A phenylalanine, set on a strand just ahead of a pair of prolines, is the landmark of this site on a MoaD/ThiS family protein from an Aerophobetes bacterium. The binder is a nanobody. All structures and binding effects here are computed, and only experiments could confirm them.

Target: MPEVLVKFYAGLKEKIGKSEVAVKANNPKEAIDALKYKLGDNFSRWVLGKDGLIKDHYVFLVNEQIVNKENLNTKKLKEGDILHIFPPIAGG

Starting nanobody: QVQLVESGGGLVQAGGSLRLSCAASGFTSNILMMRWYRQAPGKEREWVAAIFVPYGVTYYADSVKGRFTISRDNAKNTVYLQMNSLKPEDTAVYYCNVAQLLPSGRIEDYWGQGTQVTVSA

Here is the predicted structure of the unmutated complex.
């Protein structure tokens, strides 16, 4: 499994207490699962809803490419990829 | 009505510099990404640089790292591409692209019409 760097931004970075974490994963869905294991509720309570699904309006990028929620389990990751996690963007 | 207007292209000698601009207007929702692509004659369009607007995070294709800089004017909804140390291989039509987050949660792309950059030996 490729090793990827996960970066957190804005309020998510502050709530987790880290700006980045390395995980091994074949796709962003597996990376999120690895983060649940590694960081526990400190990650899960801010990113996942009560249904266990990713909260609305979270934005995911693999390097420069936006990845919609329905494609998280099909987007292939490569060694050295960067997975960016942005919390919901407030208007104004 | 959404409009993207590129400017700043032209003819320049190798080693020279150009600064491209893309003025964005008519957007009613959050802009997530502003990007530059280019297409050389007979080739497929390729990605060049991007900026994630809310947080100012920048990305570059390997072929332009260290030579090109993407930036944004927060007051004007304008994105720039500073192109230094230009090579004949950089000759292409350069396109501005904007990704917008719609209220539905879907992401929609918009494209400009392009500006020509020609780099002579």
């Amino acid at each position: 499994m490729p090793e990827v760097l996960v970066k957190f931004y804005a309020g998510l970075k502050e709530k987790i207490g880290k700006s980045e974490v390395a995980v091994k994963a074949n796709n962003p869905k597996e990376a999120i699962d690895a983060l649940k294991y590694k960081l526990g509720d400190n990650f899960s309570r801010w990113v996942l809803g009560k249904d266990g699904l990713i909260k609305d309006h979270y934005v995911f990028l693999v390097n420069e490419q936006i990845v919609n929620k329905e494609n998280l389990n099909t987007k292939k990751l490569k060694e050295g990829d960067i997975l960016h996690i942005f919390p919901p963007i407030a208007g104004g | 009505q959404v409009q993207l207007v590129e400017s700043g292209g032209g003819l320049v000698q190798a080693g020279g510099s150009l600064r491209l601009s893309c003025a964005a207007s008519g957007f009613t929702s959050n802009i997530l990404m502003m990007r530059w692509y280019r297409q050389a004659p007979g080739k497929e369009r390729e990605w060049v640089a991007a900026i994630f607007v809310p947080y100012g995070v920048t990305y570059y294709a390997d072929s332009v790292k260290g030579r090109f800089t993407i930036s944004r004017d927060n007051a004007k909804n304008t994105v720039y591409l500073q192109m230094n140390s230009l090579k004949p291989e950089d000759t292409a039509v350069y396109y501005c692209n904007v990704a917008q987050l719609l209220p539905s949660g879907r992401i929609e792309d918009y494209w400009g019409q392009g500006t020509q950059v020609t780099v002579s030996a």

Numbering is sequential along each chain, not by an antibody scheme. The nanobody's CDR2 covers that phenylalanine, Phe86, while CDR1 and CDR3 meet the target's Ile66. Each mutant is compared with the baseline, the best design so far.

## Mutant 1: positions 33 and 59

Met33 to Leu with Tyr59 to Ser ranks higher and becomes the baseline. In CDR1, Leu33 keeps methionine's contacts with the target's Leu61 and Ile66. In CDR2, Ser59 gives up tyrosine's packing on target Leu61, Glu64 and His84. The binder's Arg35 gains a hydrogen bond to the Glu64 backbone. Neither mutation can be credited alone.

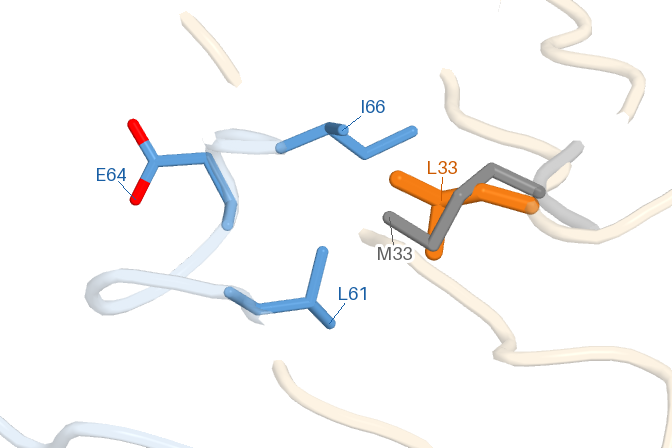
Met33 to Leu, with the old side chain gray, the new one orange, and target Leu61, Glu64 and Ile66 blue. The close-ups each come from a single predicted structure, whose polar contacts are dashed; the text counts only contacts that most of the models share.

## Mutant 2: positions 33 and 105

Leu33 to Phe with Gly105 to Ala ranks far lower, and no reliable binding mode emerges. A ring may crowd the target's Leu61 and Ile66, where leucine fitted. However, the CDR3 glycine, which only grazed target His57, changes too, so the cause is uncertain.

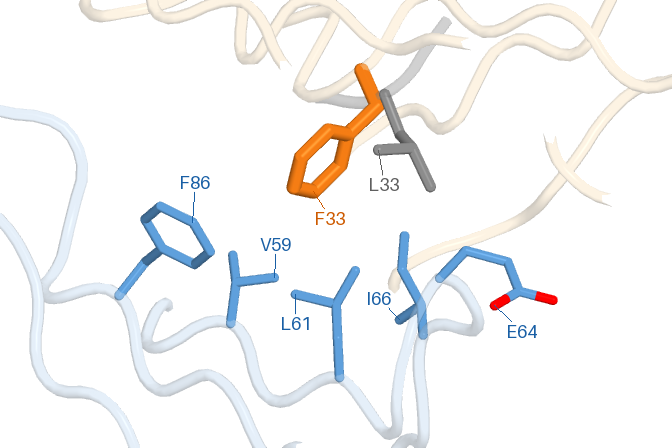
Leu33 to Phe, near target Leu61, Ile66 and Phe86.

## Mutant 3: position 52

With Phe52 to Glu, the design ranks far lower and has no dependable placement. This CDR2 ring lay against the target's Val59 and Phe86, a greasy surface that probably cannot compensate a buried carboxylate.

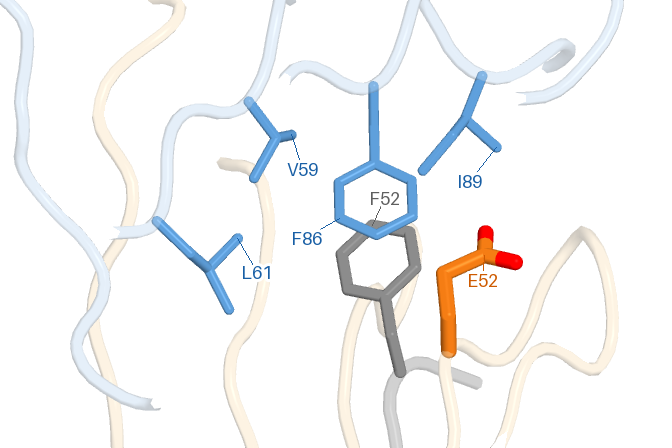
Phe52 to Glu, beside target Val59, Leu61 and Phe86.

## Mutant 4: position 52

Phe52 to Tyr ranks lower, so phenylalanine stays. Only a hydroxyl is added to the ring that touched target Val59 and Phe86, but the predicted complex is too uncertain for contacts to explain the drop.

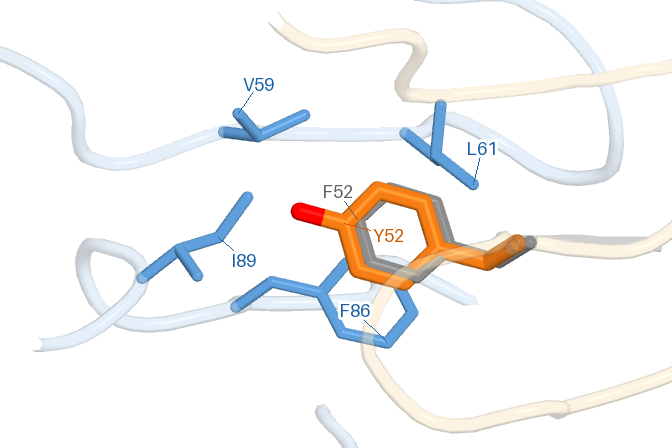
Phe52 to Tyr, with target Val59, Leu61 and Phe86.

## Mutant 5: position 59

Ser59 to Leu ranks far higher and is carried forward. Serine had no stable partner, whereas leucine packs against the target's His84, plausibly covering the ring with nonpolar surface. The gain comes even though binder Leu32 leaves target Val59 and binder Arg106 loses its salt bridge to target Glu70.

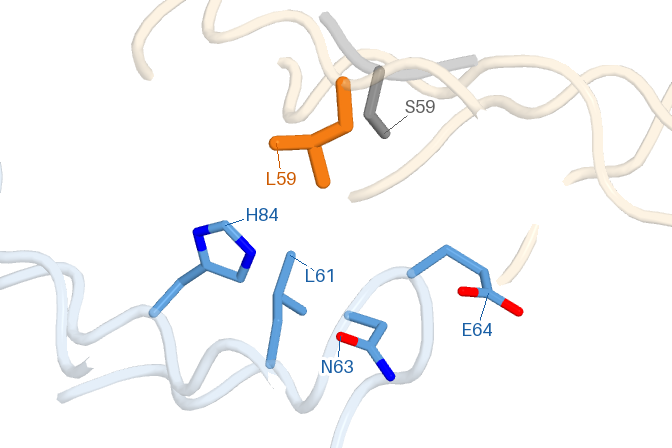
Ser59 to Leu, facing target Leu61, Glu64 and His84.

## Mutant 6: position 52

Changing Phe52 to Leu gives a design that ranks far lower. Leucine still touches the target's Phe86 but not its Val59, and the binder's Tyr55 loses a hydrogen bond to the backbone of target Pro88. Hydrophobicity alone seems insufficient without a ring's reach.

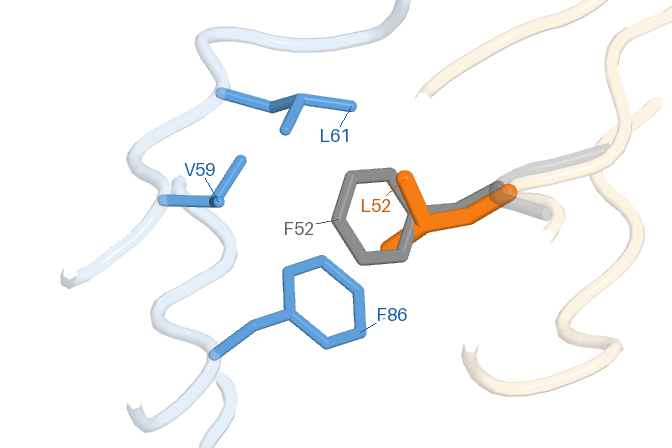
Phe52 to Leu, against target Val59, Leu61 and Phe86.

## Mutant 7: position 57

Val57 to Ala ranks about level, and the baseline keeps valine. Both CDR2 side chains touch the target's Tyr9 and Phe86, so a methyl group appears to be enough. Binder Leu101 also picks up target Ile66, with no net benefit.

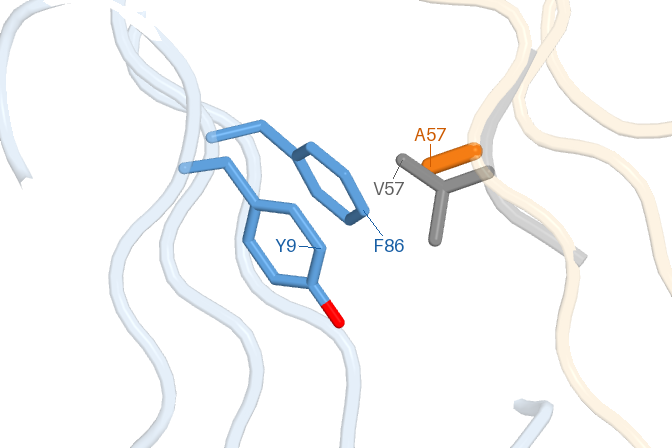
Val57 to Ala, next to target Tyr9 and Phe86.

## Mutant 8: positions 57 and 99

Together, Val57 to Ile and Ala99 to Gly rank far lower. Ile57 retains target Tyr9 and Phe86, and residue 99 in CDR3 still just brushes Ile66. CDR3 gains contacts elsewhere, but the binder's Arg35 stops packing on target Glu64 and its Tyr55 loses a hydrogen bond to the backbone of target Pro87. Extra bulk or a looser loop could be responsible.

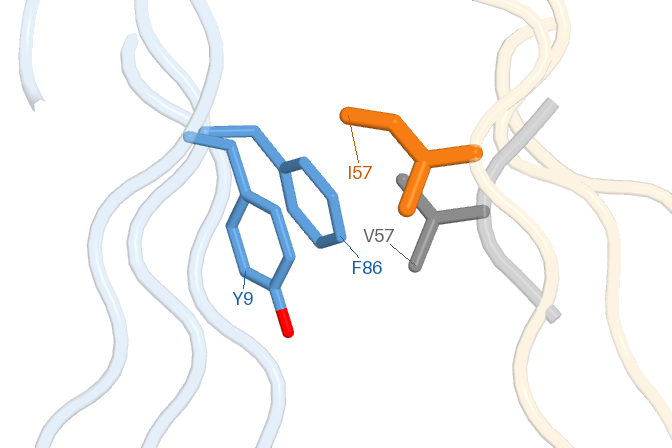
Val57 to Ile, next to target Tyr9 and Phe86.

## Mutant 9: position 52

Phe52 to Tyr, now alongside Leu59, ranks higher and joins the baseline. Tyrosine packs on target Val59 and Phe86 just as phenylalanine did, so contacts do not explain the gain. The same mutation ranked lower with serine at binder position 59; perhaps leucine steadies the interface enough to accommodate the hydroxyl.

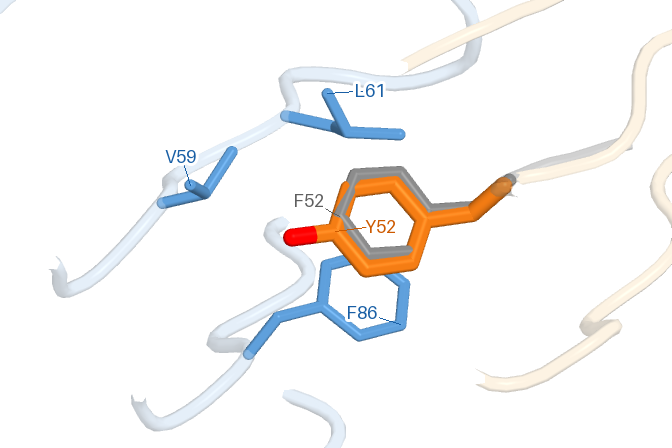
Phe52 to Tyr, beside target Val59, Leu61 and Phe86.

## Mutant 10: position 55

The Tyr55 to Gly mutant ranks far lower. This CDR2 tyrosine packed on the target's Ala10, Phe86, Pro87 and Ile89, and hydrogen-bonded to the backbone of Pro87 and Pro88. Glycine holds none of these, and the nanobody shifts, as though it has lost an anchor. The hydrogen bond from its framework Tyr37 to target Gln65 also goes.

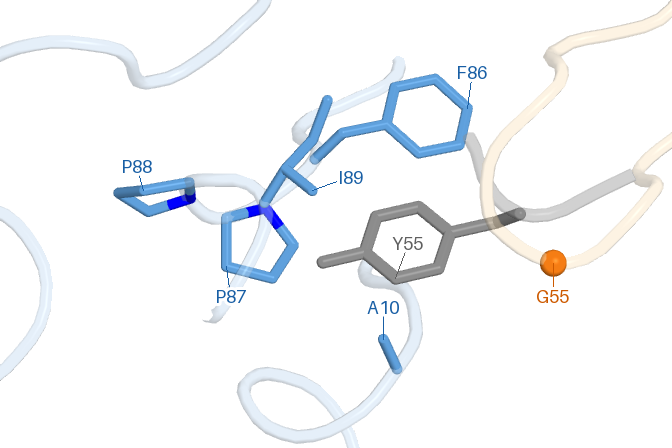
Tyr55 to Gly, amid target Ala10, Phe86, Pro87, Pro88 and Ile89.

## Mutant 11: position 59

Restoring the starting residue, Leu59 to Tyr, ranks far lower. Tyrosine trades target His84 for packing on Leu61 and Glu64 and a hydrogen bond to the Asn63 backbone, while binder Tyr37 loses target Gln65. The larger ring may seat the nanobody less well despite its new partners.

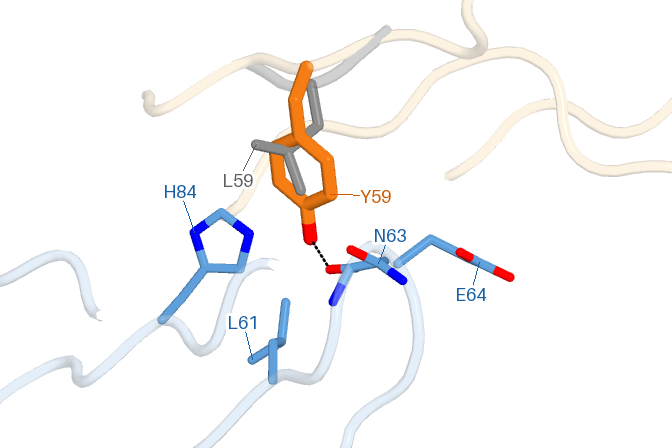
Leu59 to Tyr, near target Leu61, Asn63, Glu64 and His84.

## Mutant 12: position 59

Leu59 to Lys ranks far lower, although lysine both packs on and hydrogen-bonds to target His84. The binder's Leu32, Arg35 and Tyr37 lose contacts with target Ile66, Glu64 and Gln65, respectively. The new bond may not repay the cost of partly burying a charge.

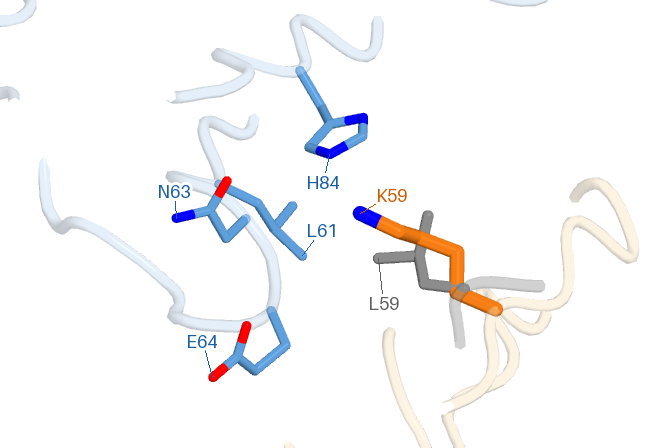
Leu59 to Lys, facing target Glu64 and His84.

## Mutant 13: position 32

In CDR1, Leu32 to Phe ranks far lower. The ring keeps target Ile66 and adds Val59, but binder Arg35 swaps its packing from target Glu64 to Ile66, and binder Tyr37 releases Gln65. The added bulk seems to disturb the neighboring fit.

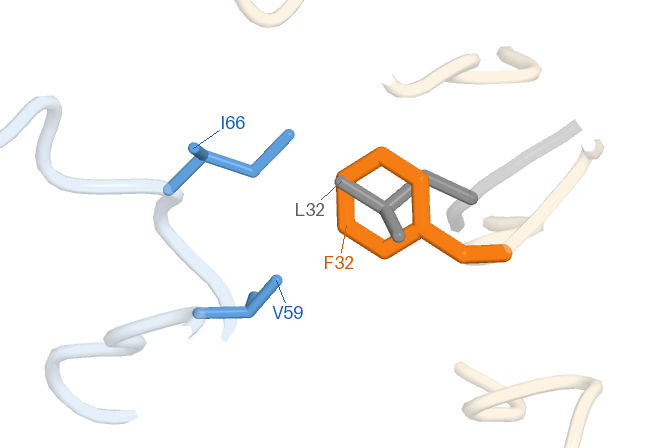
Leu32 to Phe, with target Val59 and Ile66.

## Mutant 14: position 52

Tyr52 to Trp ranks far lower as well. The indole reaches target Leu61 in addition to Val59 and Phe86, yet the binder's Leu32, Arg35 and Tyr37 again lose contacts along target Glu64 to Ile66. A double ring is probably too large here.

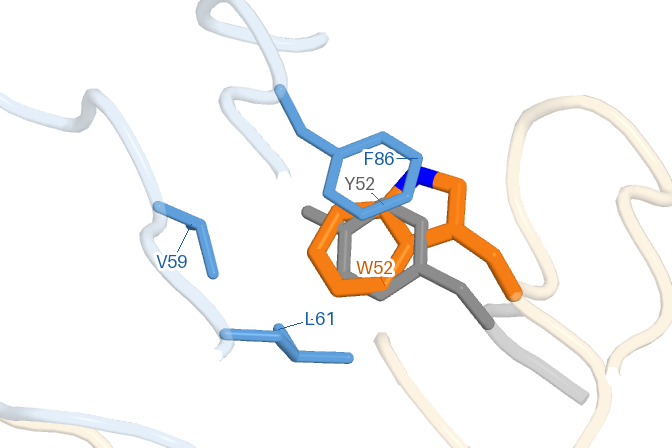
Tyr52 to Trp, against target Val59, Leu61 and Phe86.

## Mutant 15: position 59

After Leu59 to Ala, the design ranks far lower. Alanine, like serine, makes no lasting contact and appears too short to reach target His84. Farther away, the binder's Tyr55 loses target Ile89 and its Tyr37 loses Gln65.

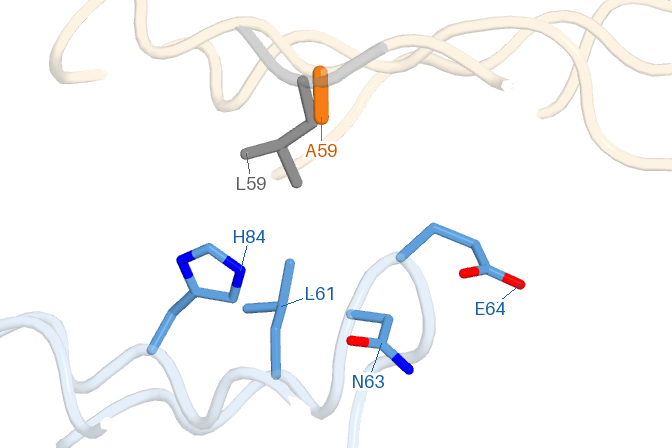
Leu59 to Ala, near target Leu61, Glu64 and His84.

## Mutant 16: positions 55 and 101

Tyr55 to Ile paired with Leu101 to Met ranks far lower. Isoleucine packs on target Tyr9 and Phe86 but forfeits the hydrogen bonds to the proline backbone. In CDR3, Met101 meets target His57, where leucine only skimmed Asn68. The glycine result makes the missing tyrosine the likelier cause, though the pair is not separated.

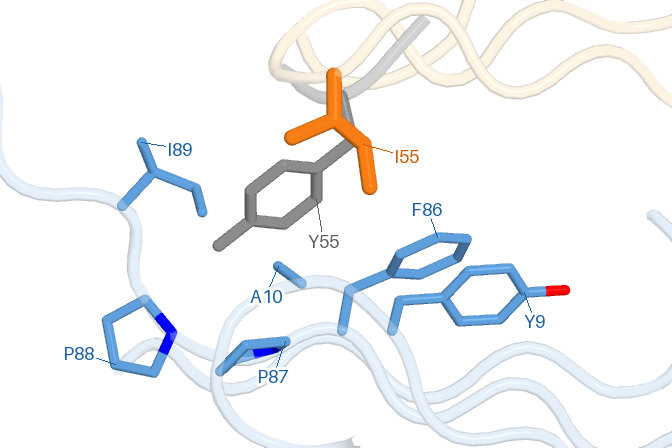
Tyr55 to Ile, among target Tyr9, Phe86, Pro87 and Pro88.

## Mutant 17: position 105

Gly105 to Gln ranks higher and is kept. Glycine's backbone hydrogen bond to target Asn68 survives, while glutamine also packs on Asn68 and Lys69 and hydrogen-bonds to the Lys69 backbone. A long, neutral amide seems well suited to this polar edge, even though binder Leu32 loses target Ile66.

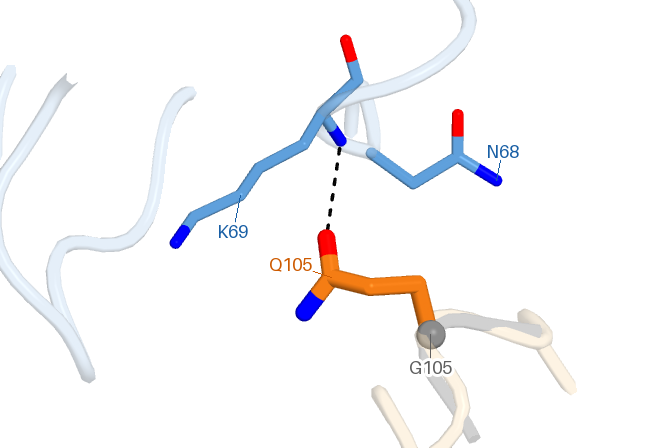
Gly105 to Gln, beside target Asn68 and Lys69.

## What the target wants

The best design carries Leu33, Tyr52, Leu59 and Gln105. It ranks far higher than the start, with a confidently predicted interface.

Final nanobody: QVQLVESGGGLVQAGGSLRLSCAASGFTSNILLMRWYRQAPGKEREWVAAIYVPYGVTLYADSVKGRFTISRDNAKNTVYLQMNSLKPEDTAVYYCNVAQLLPSQRIEDYWGQGTQVTVSA

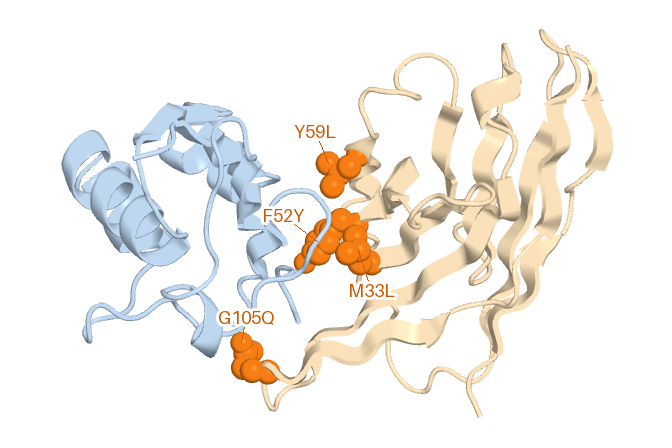
The final complex, with the target pale blue, the binder pale orange, and side chains that differ from the start as orange spheres.

The predictions favor a close-fitting CDR2 over the target's strands. Binder position 52 wants a single aromatic ring across target Val59 and Phe86, with tyrosine preferred once Leu59 is present. Position 55 wants tyrosine, which both packs on and hydrogen-bonds to the target's proline loop. Position 59 wants leucine against target His84, while position 57 accepts valine or alanine.

Around that core, the favored design has leucines at binder positions 32 and 33 on the target's hydrophobic patch, and glutamine at 105 against target Asn68 and Lys69. Its Arg35 and Tyr37 hold target Glu64 and Gln65, contacts often lost in lower-ranking mutants.

The predictions disfavor charge at binder positions 52 and 59, bulkier rings at 32, 52 and 59, and smaller side chains at 52, 55 and 59. A new contact is a poor guide to predicted binding when it costs contacts elsewhere.